Scientist: The target is a Cupin type-2 domain-containing protein from Bradyrhizobium.

Target sequence: MNQPQPVKDASPLYEVERRAEHATRPGFRIVELQLSATQKVPWHTHSNISDTFYVLEGQMRLFLQDPKEEVNLRPGEVYAVRPTRPHLVTNAGTTSLTFLVLQGVGEYDFVPLLKS

Starting minibinder: QARRRRRRRRRIIRALRRIIRAFFPNVPDRDIDEMFAAFIDHYRGGDRGRRRLREMFEEILGDFRDEDVDILIRLFRIFEEYSIEREERRRRQ

Computed backbone of the complex, before any changes:
Amino acid sequence: MNQPQPVKDASPLYEVERRAEHATRPGFRIVELQLSATQKVPWHTHSNISDTFYVLEGQMRLFLQDPKEEVNLRPGEVYAVRPTRPHLVTNAGTTSLTFLVLQGVGEYDFVPLLKS
Amino acid sequence: QARRRRRRRRRIIRALRRIIRAFFPNVPDRDIDEMFAAFIDHYRGGDRGRRRLREMFEEILGDFRDEDVDILIRLFRIFEEYSIEREERRRRQ
């Protein structure tokens, strides 16, 4: 089984309309992302940190595994993904999706999941 | 209107509470309640609220910087600004 390599900076791995960092400290990040209707944050895990999503505008559809789950988030709604849990972030609407992802507490990495 | 603002702010506080629980699952609910009471006092213009938030962040996080308080305030303002703009768009339609 080929293990994908963890990276410390995921920004080259997918395209977004806009990215802004609101906070960065050892073990803790707050990032704002804006996705077009077709952009996504691809399937991935984080080894040590939780991803907590807060939707600012638009509609998010979040796909997860371990266990398999599909979660829809409207503006103002929150969902937290525990460390090592695979997830995929998509835009469920036809206009831009804007959200915060709050990442911590722990050492950040991004572990892309490759489809075979 | 004051009633609409209070409802909006309560929703934002609930969201922030869920975020804090996700980050710090071992912090007791009473400490979270006290933190938000201090946050509300600060948001109403009180320097006591800001000092209280600093004390609580240091106690909960074990390490404090002035920007930690500012991060919480910034999150609240971001959430509020997006919510107000969304409500205004709804009313124009």

Every structure and outcome here is a computed prediction, not a laboratory measurement.

Does binding survive the binder edits Ile19→Leu + Arg74→Met + Arg86→Trp + Arg89→Leu intact?

Colleague: No, predicted binding weakens sharply, and no reliable pose remains. In the starting design, our reference, Ile19 touches target Leu102, while the arginines make hydrogen bonds or salt bridges with target His22, the Leu56 backbone and Glu57. Losing those polar links may be the cost.

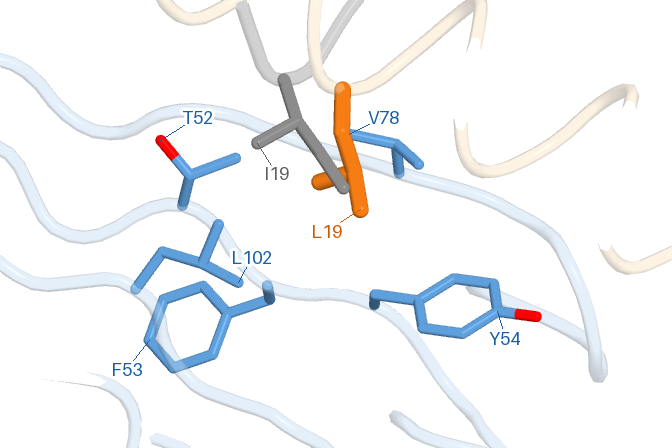
Ile19→Leu near target Tyr54 and Leu102, with the old side chain gray, the new one orange and target residues blue. Throughout, dashed lines are the polar contacts of just the one model drawn; the discussion ignores those that don't recur across predictions.

Scientist: Does the Arg18→Tyr + Asp63→Leu + Phe79→Lys variant retain less affinity than the reference?

Colleague: Yes, far less is predicted, and its placement is uncertain. In the reference, Arg18 hydrogen-bonds to the backbone of target Val78, loop residue Asp63 has no steady contact, and Phe79 rests on target Tyr54 and Leu100. Lysine's charge probably suits that hydrophobic patch poorly.

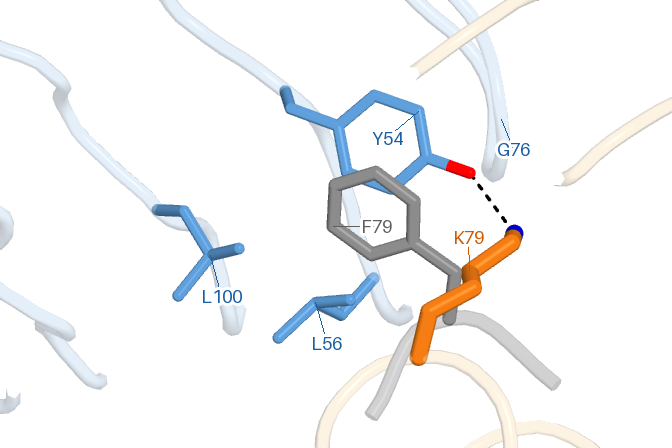
Phe79→Lys beside target Tyr54, Leu56 and Leu100.

Scientist: What would you expect from Ala15→Trp + Asp68→Glu + Tyr82→His?

Colleague: Expect much weaker binding, with no dependable pose. The reference sets Ala15 against target Tyr54, pairs Asp68 with target Arg25, and has Tyr82 touching target Leu56 and hydrogen-bonding to Glu32. Tryptophan may be too large for alanine's space, though its effect isn't isolated.

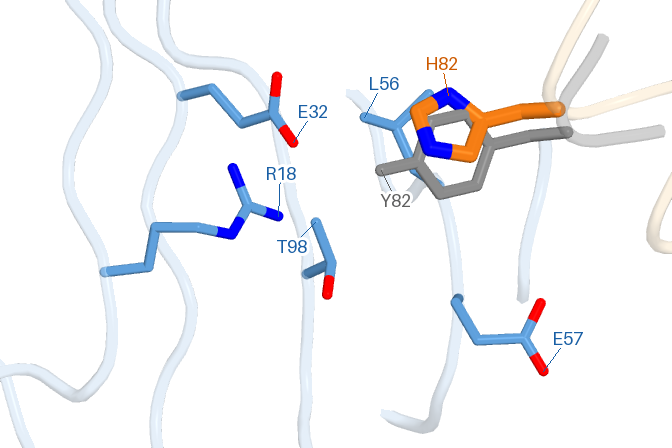
Tyr82→His among target Glu32, Leu56 and Glu57.

Scientist: Does binding survive Arg18→Ile + Phe24→Arg + Leu75→Tyr?

Colleague: No, modelled binding falls steeply, and the pose is unresolved. Isoleucine's side chain cannot reproduce Arg18's hydrogen bond to target Val78. Leu75 lies against target Ile30 and Leu102, where a larger ring with a hydroxyl may fit badly. Phe24, in a binder loop, has no regular target partner.

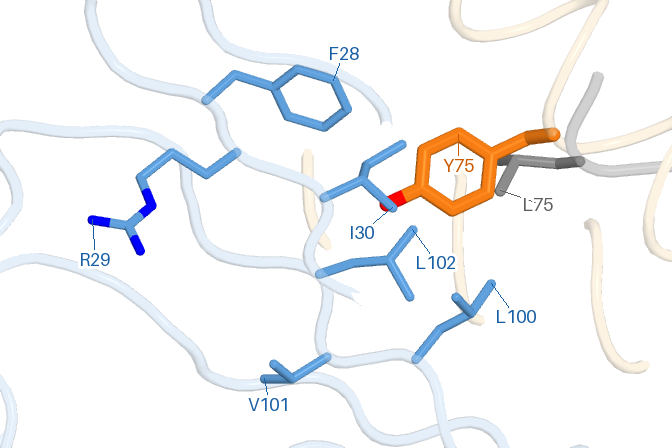
Leu75→Tyr, laid onto the reference pose, near target Ile30 and Leu102.

Scientist: Does Ile19→Glu + Arg65→Lys + Arg89→Lys retain less affinity than the reference?

Colleague: Yes, much less in the prediction, which finds no convincing placement. The lysines preserve the positive charges that the reference holds near target Arg25 and Glu57. The likelier problem is glutamate replacing Ile19, whose partner is the hydrophobic target Leu102.

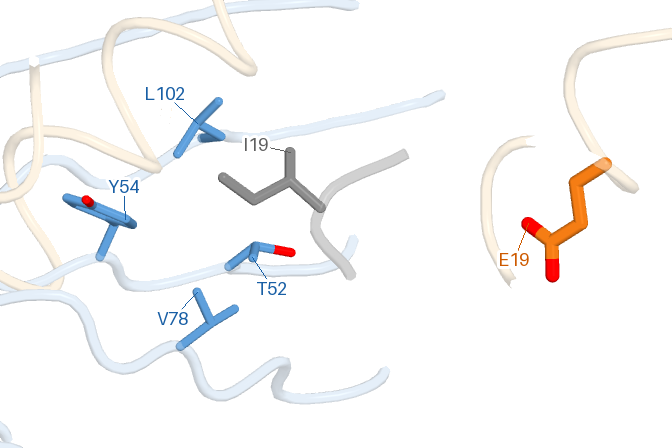
Ile19→Glu, overlaid on the reference pose, with target Tyr54, Val78 and Leu102.

Scientist: What would you expect with Gln1→His + Arg52→Ala + Phe79→Leu?

Colleague: Expect much stronger binding, so this becomes the reference. Binder positions 1 and 52 make no steady target contact before or after. On helix 4, Leu79 keeps phenylalanine's contact with target Tyr54 but gives up Leu100. A smaller hydrophobic side chain may seat the helix better, although the other edits could contribute.

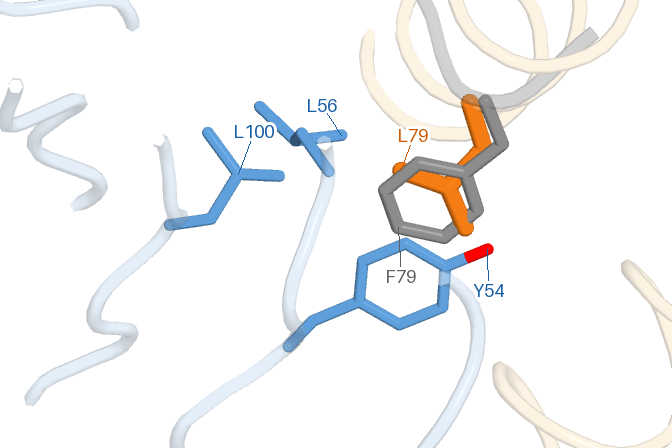
Phe79→Leu with target Tyr54, Leu56 and Leu100.

Scientist: Does binding come through Ala15→Val + Ile71→Tyr + Leu79→Tyr intact?

Colleague: No, it is predicted to weaken greatly, leaving no trustworthy pose. In the reference, Ala15 and Leu79 both meet target Tyr54, and Ile71 meets target Ala23. Every replacement is larger, so crowding is plausible.

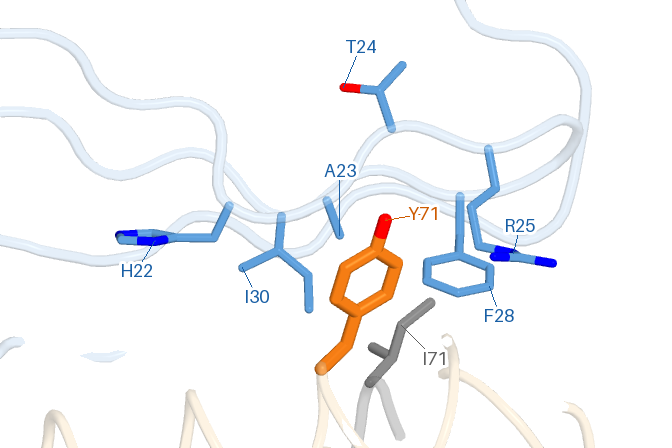
Ile71→Tyr near target Ala23, Arg25 and Phe28.

Scientist: Does Asp68→Met + Tyr82→His + Arg86→Glu hold less affinity than the reference?

Colleague: Yes, its predicted affinity is lower. Met68 loses the salt bridge to target Arg25. His82 hydrogen-bonds to the target's Leu56 backbone instead of Glu32, while Glu86 loses arginine's bond to that backbone and only grazes the surface. New contacts from binder Phe64 to target Val105 and binder Ile71 to target Phe28 apparently don't compensate.

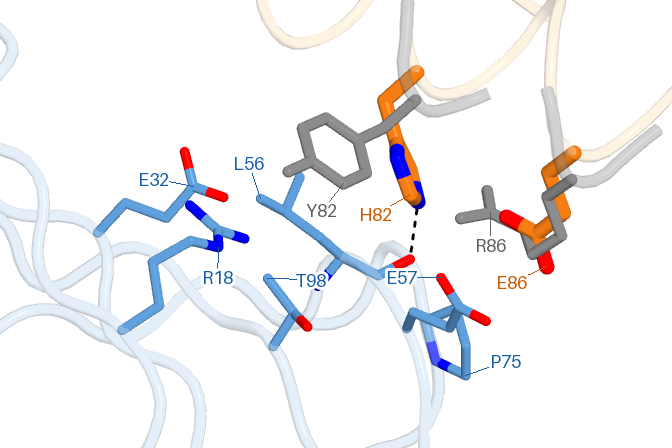
Tyr82→His + Arg86→Glu with target Glu32, Leu56, Glu57 and Pro75.

Scientist: What should we expect from Ile13→Ala + Glu59→Arg + Arg65→Thr?

Colleague: Expect far weaker binding. Thr65 removes a positive charge near target Arg25, which ought to help, and binder positions 13 and 59 have no steady target contact either way. Binder Ile19 leaves target Leu102, while binder Ile71 and Ile78 gain target Arg25 and Leu100, respectively. These contacts don't explain so large a drop.

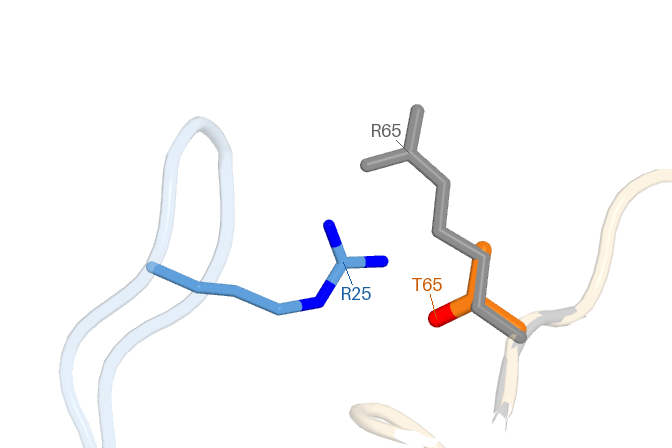
Arg65→Thr beside target Arg25.

Scientist: Does binding survive Ile19→Glu + Asp68→Tyr + Arg74→Val + Leu75→Gly?

Colleague: No, computed binding drops heavily, with no settled pose. The edits remove Ile19 and Leu75, which both cover target Leu102, along with Asp68's salt bridge to target Arg25 and Arg74's hydrogen bonds to target His22. Glycine may also loosen helix 4.

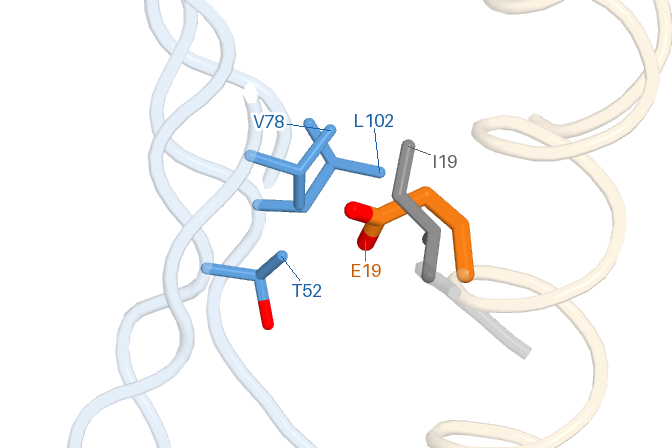
Ile19→Glu near target Thr52, Val78 and Leu102.

Scientist: Does Glu67→Pro + Asp68→Met + Arg74→Asp retain less affinity than the reference?

Colleague: No, it is predicted to hold far more, and becomes the reference. Glu67 and Asp68 surrender their salt bridges to target Arg25, but Pro67 now lies against target Pro26 and Phe28, and Met68 against Phe28. Asp74 trades arginine's hydrogen bonds with target His22 for contact with Ala23 and its own bridge to Arg25. Binder Arg65 also no longer sits near that like charge. Met68 appears in a weaker variant too, so the gain may depend on combining hydrophobic cover with a relocated salt bridge.

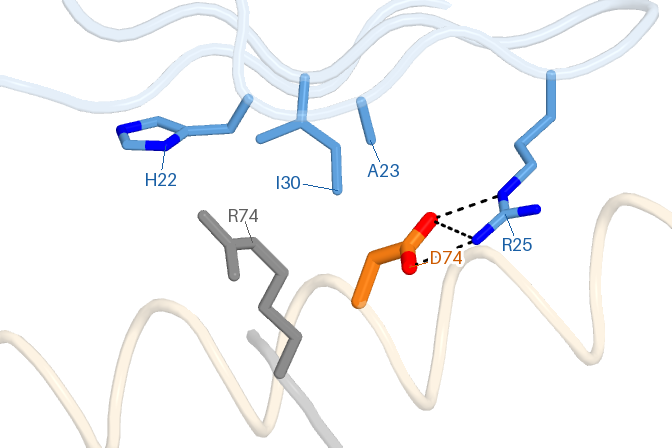
Arg74→Asp among target His22, Ala23 and Arg25.

Scientist: What would you expect after Asn26→Phe + Asp29→Glu + Ile78→Ala + Glu81→Gly?

Colleague: Expect stronger binding, probably, and all these edits join the reference. Only position 78 steadily touches the target: alanine keeps target His22 but lets go of Ile30 and Leu100. Binder Leu79 now reaches target Leu100, suggesting that a smaller neighbour lets it settle closer, though no edit is isolated.

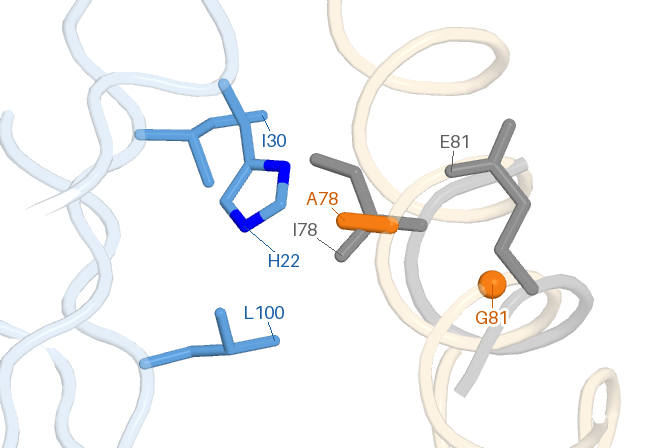
Ile78→Ala + Glu81→Gly with target His22, Ile30 and Leu100.

Scientist: Does binding stay intact with Ile20→Val + Phe64→Ala + Leu75→Phe + Ala78→Leu?

Colleague: No, predicted binding is much weaker. Ala64 abandons phenylalanine's contacts with target Pro26, Gly27, Phe28 and Val105, and Val20 loses a faint touch on target Leu102. Phe75 adds target Tyr54 and Leu100, and Leu78 adds target Ile30, yet binder Arg18, Ile19 and Ala22 lose contacts. Extra bulk on helix 4 may lift helix 1 away.

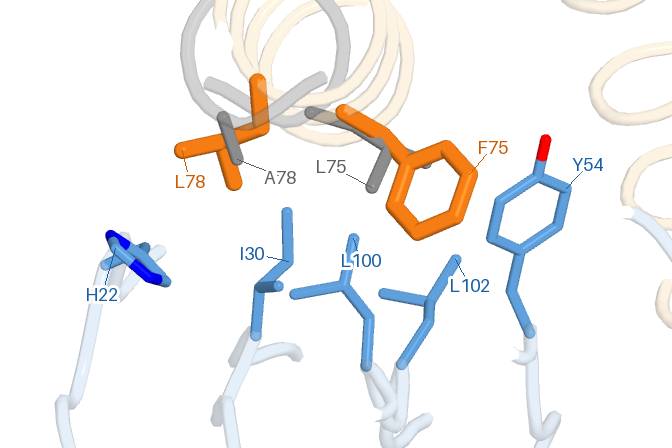
Leu75→Phe + Ala78→Leu near target His22, Ile30, Tyr54 and Leu100.

Scientist: Does Arg18→Lys + Leu61→Val + Arg89→Lys retain less affinity?

Colleague: No, modelled affinity is about the same, and the reference stays. Lys18 preserves the hydrogen bond to the target's Gly76 backbone, and Val61 still touches target Val105. Lys89 loses the salt bridge to target Glu57, which suggests that bridge matters little here.

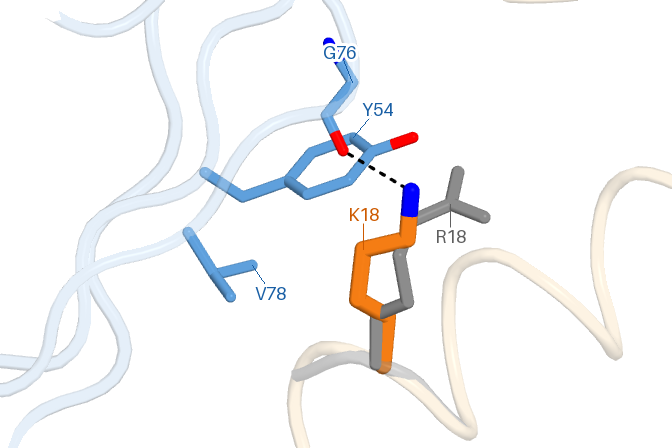
Arg18→Lys with target Tyr54, Gly76 and Val78.

Scientist: What would you expect from Asp70→Phe + Leu75→Val + Tyr82→His?

Colleague: Expect much weaker binding. Phe70 still touches target Arg25 but cannot pair with its charge. His82 stays against target Leu56 without tyrosine's hydrogen bonds to that backbone and Glu57. Val75 keeps target Ile30 and adds Leu102, while binder Leu61 and Phe64 lose contacts with target loops. The missing polar links are a plausible cause.

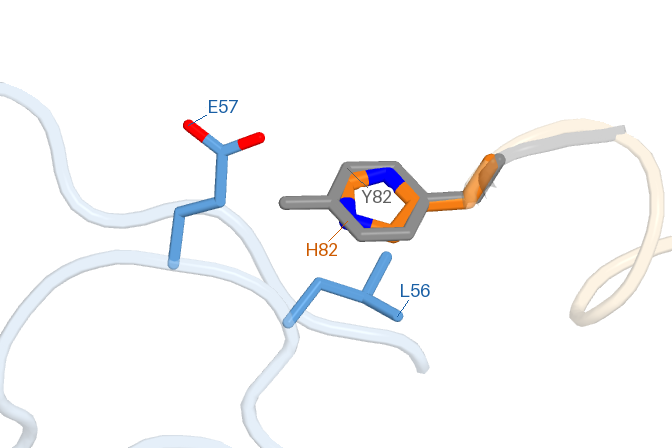
Tyr82→His beside target Leu56 and Glu57.

Scientist: Does binding survive Phe23→Tyr + Leu79→Phe + Tyr82→Phe intact?

Colleague: No, it weakens greatly in the prediction, and the binder shifts. Tyr23 gains hydrogen bonds to target Thr52 and the Ser50 and Leu102 backbones, but loses Val105. Phe79 touches the same target residues as leucine, and Phe82 lacks the hydroxyl for bonding to target Leu56 and Glu57. Binder Arg18, Ala22 and Leu61 also lose contacts, so the new hydrogen bonds seem not to repay the disruption.

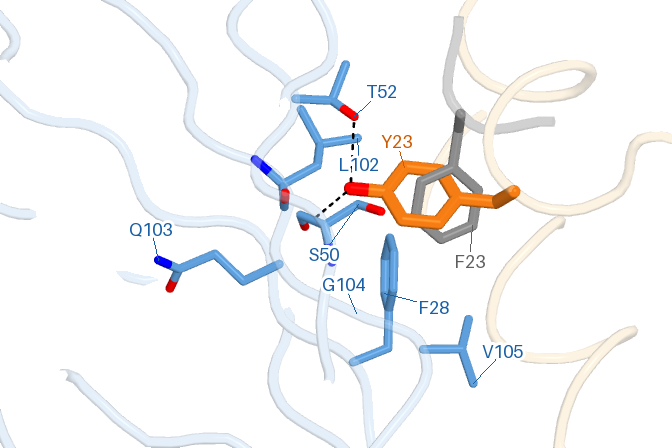
Phe23→Tyr among target Phe28, Ser50, Thr52 and Leu102.

Scientist: Which design is best overall?

Colleague: The one carrying Gln1→His + Asn26→Phe + Asp29→Glu + Arg52→Ala + Glu67→Pro + Asp68→Met + Arg74→Asp + Ile78→Ala + Phe79→Leu + Glu81→Gly. It is predicted to bind far better than the start, with a confidently modelled interface.

Final sequence: HARRRRRRRRRIIRALRRIIRAFFPFVPERDIDEMFAAFIDHYRGGDRGRRALREMFEEILGDFRDPMVDILIDLFRALEGYSIEREERRRRQ

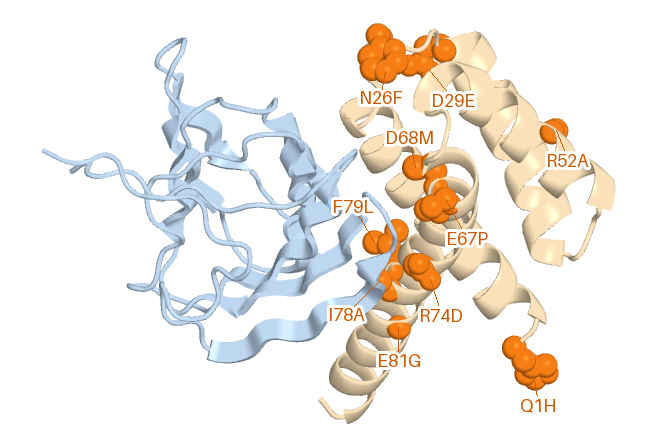
The whole final complex, with the target pale blue, the binder pale orange and side chains that differ from the start as orange spheres.

Scientist: What does this target want from a binder?

Colleague: The predictions favor hydrophobic cover over target Phe28 and the nearby Pro26 and Val105 loops, supplied by binder Phe23, Leu61, Phe64, Pro67, Met68 and Ile71. Along the target's strands, they favor small or medium aliphatic side chains: binder Ala15, Ile19 and Leu79 on target Tyr54, Leu75 on target Ile30, and Ala78 on target His22.

For polar contacts, they favor acids at binder positions 70 and 74 facing target Arg25, tyrosine at 82 for the target's Leu56 backbone and Glu57, and arginine or lysine at 18 for the target's Gly76 backbone.

They disfavor variants that put charge at binder positions 19 or 79, add bulk at 15, 75, 78 or 79, trim Phe64, or replace Tyr82. Because the edits come in groups, each preference remains an inference.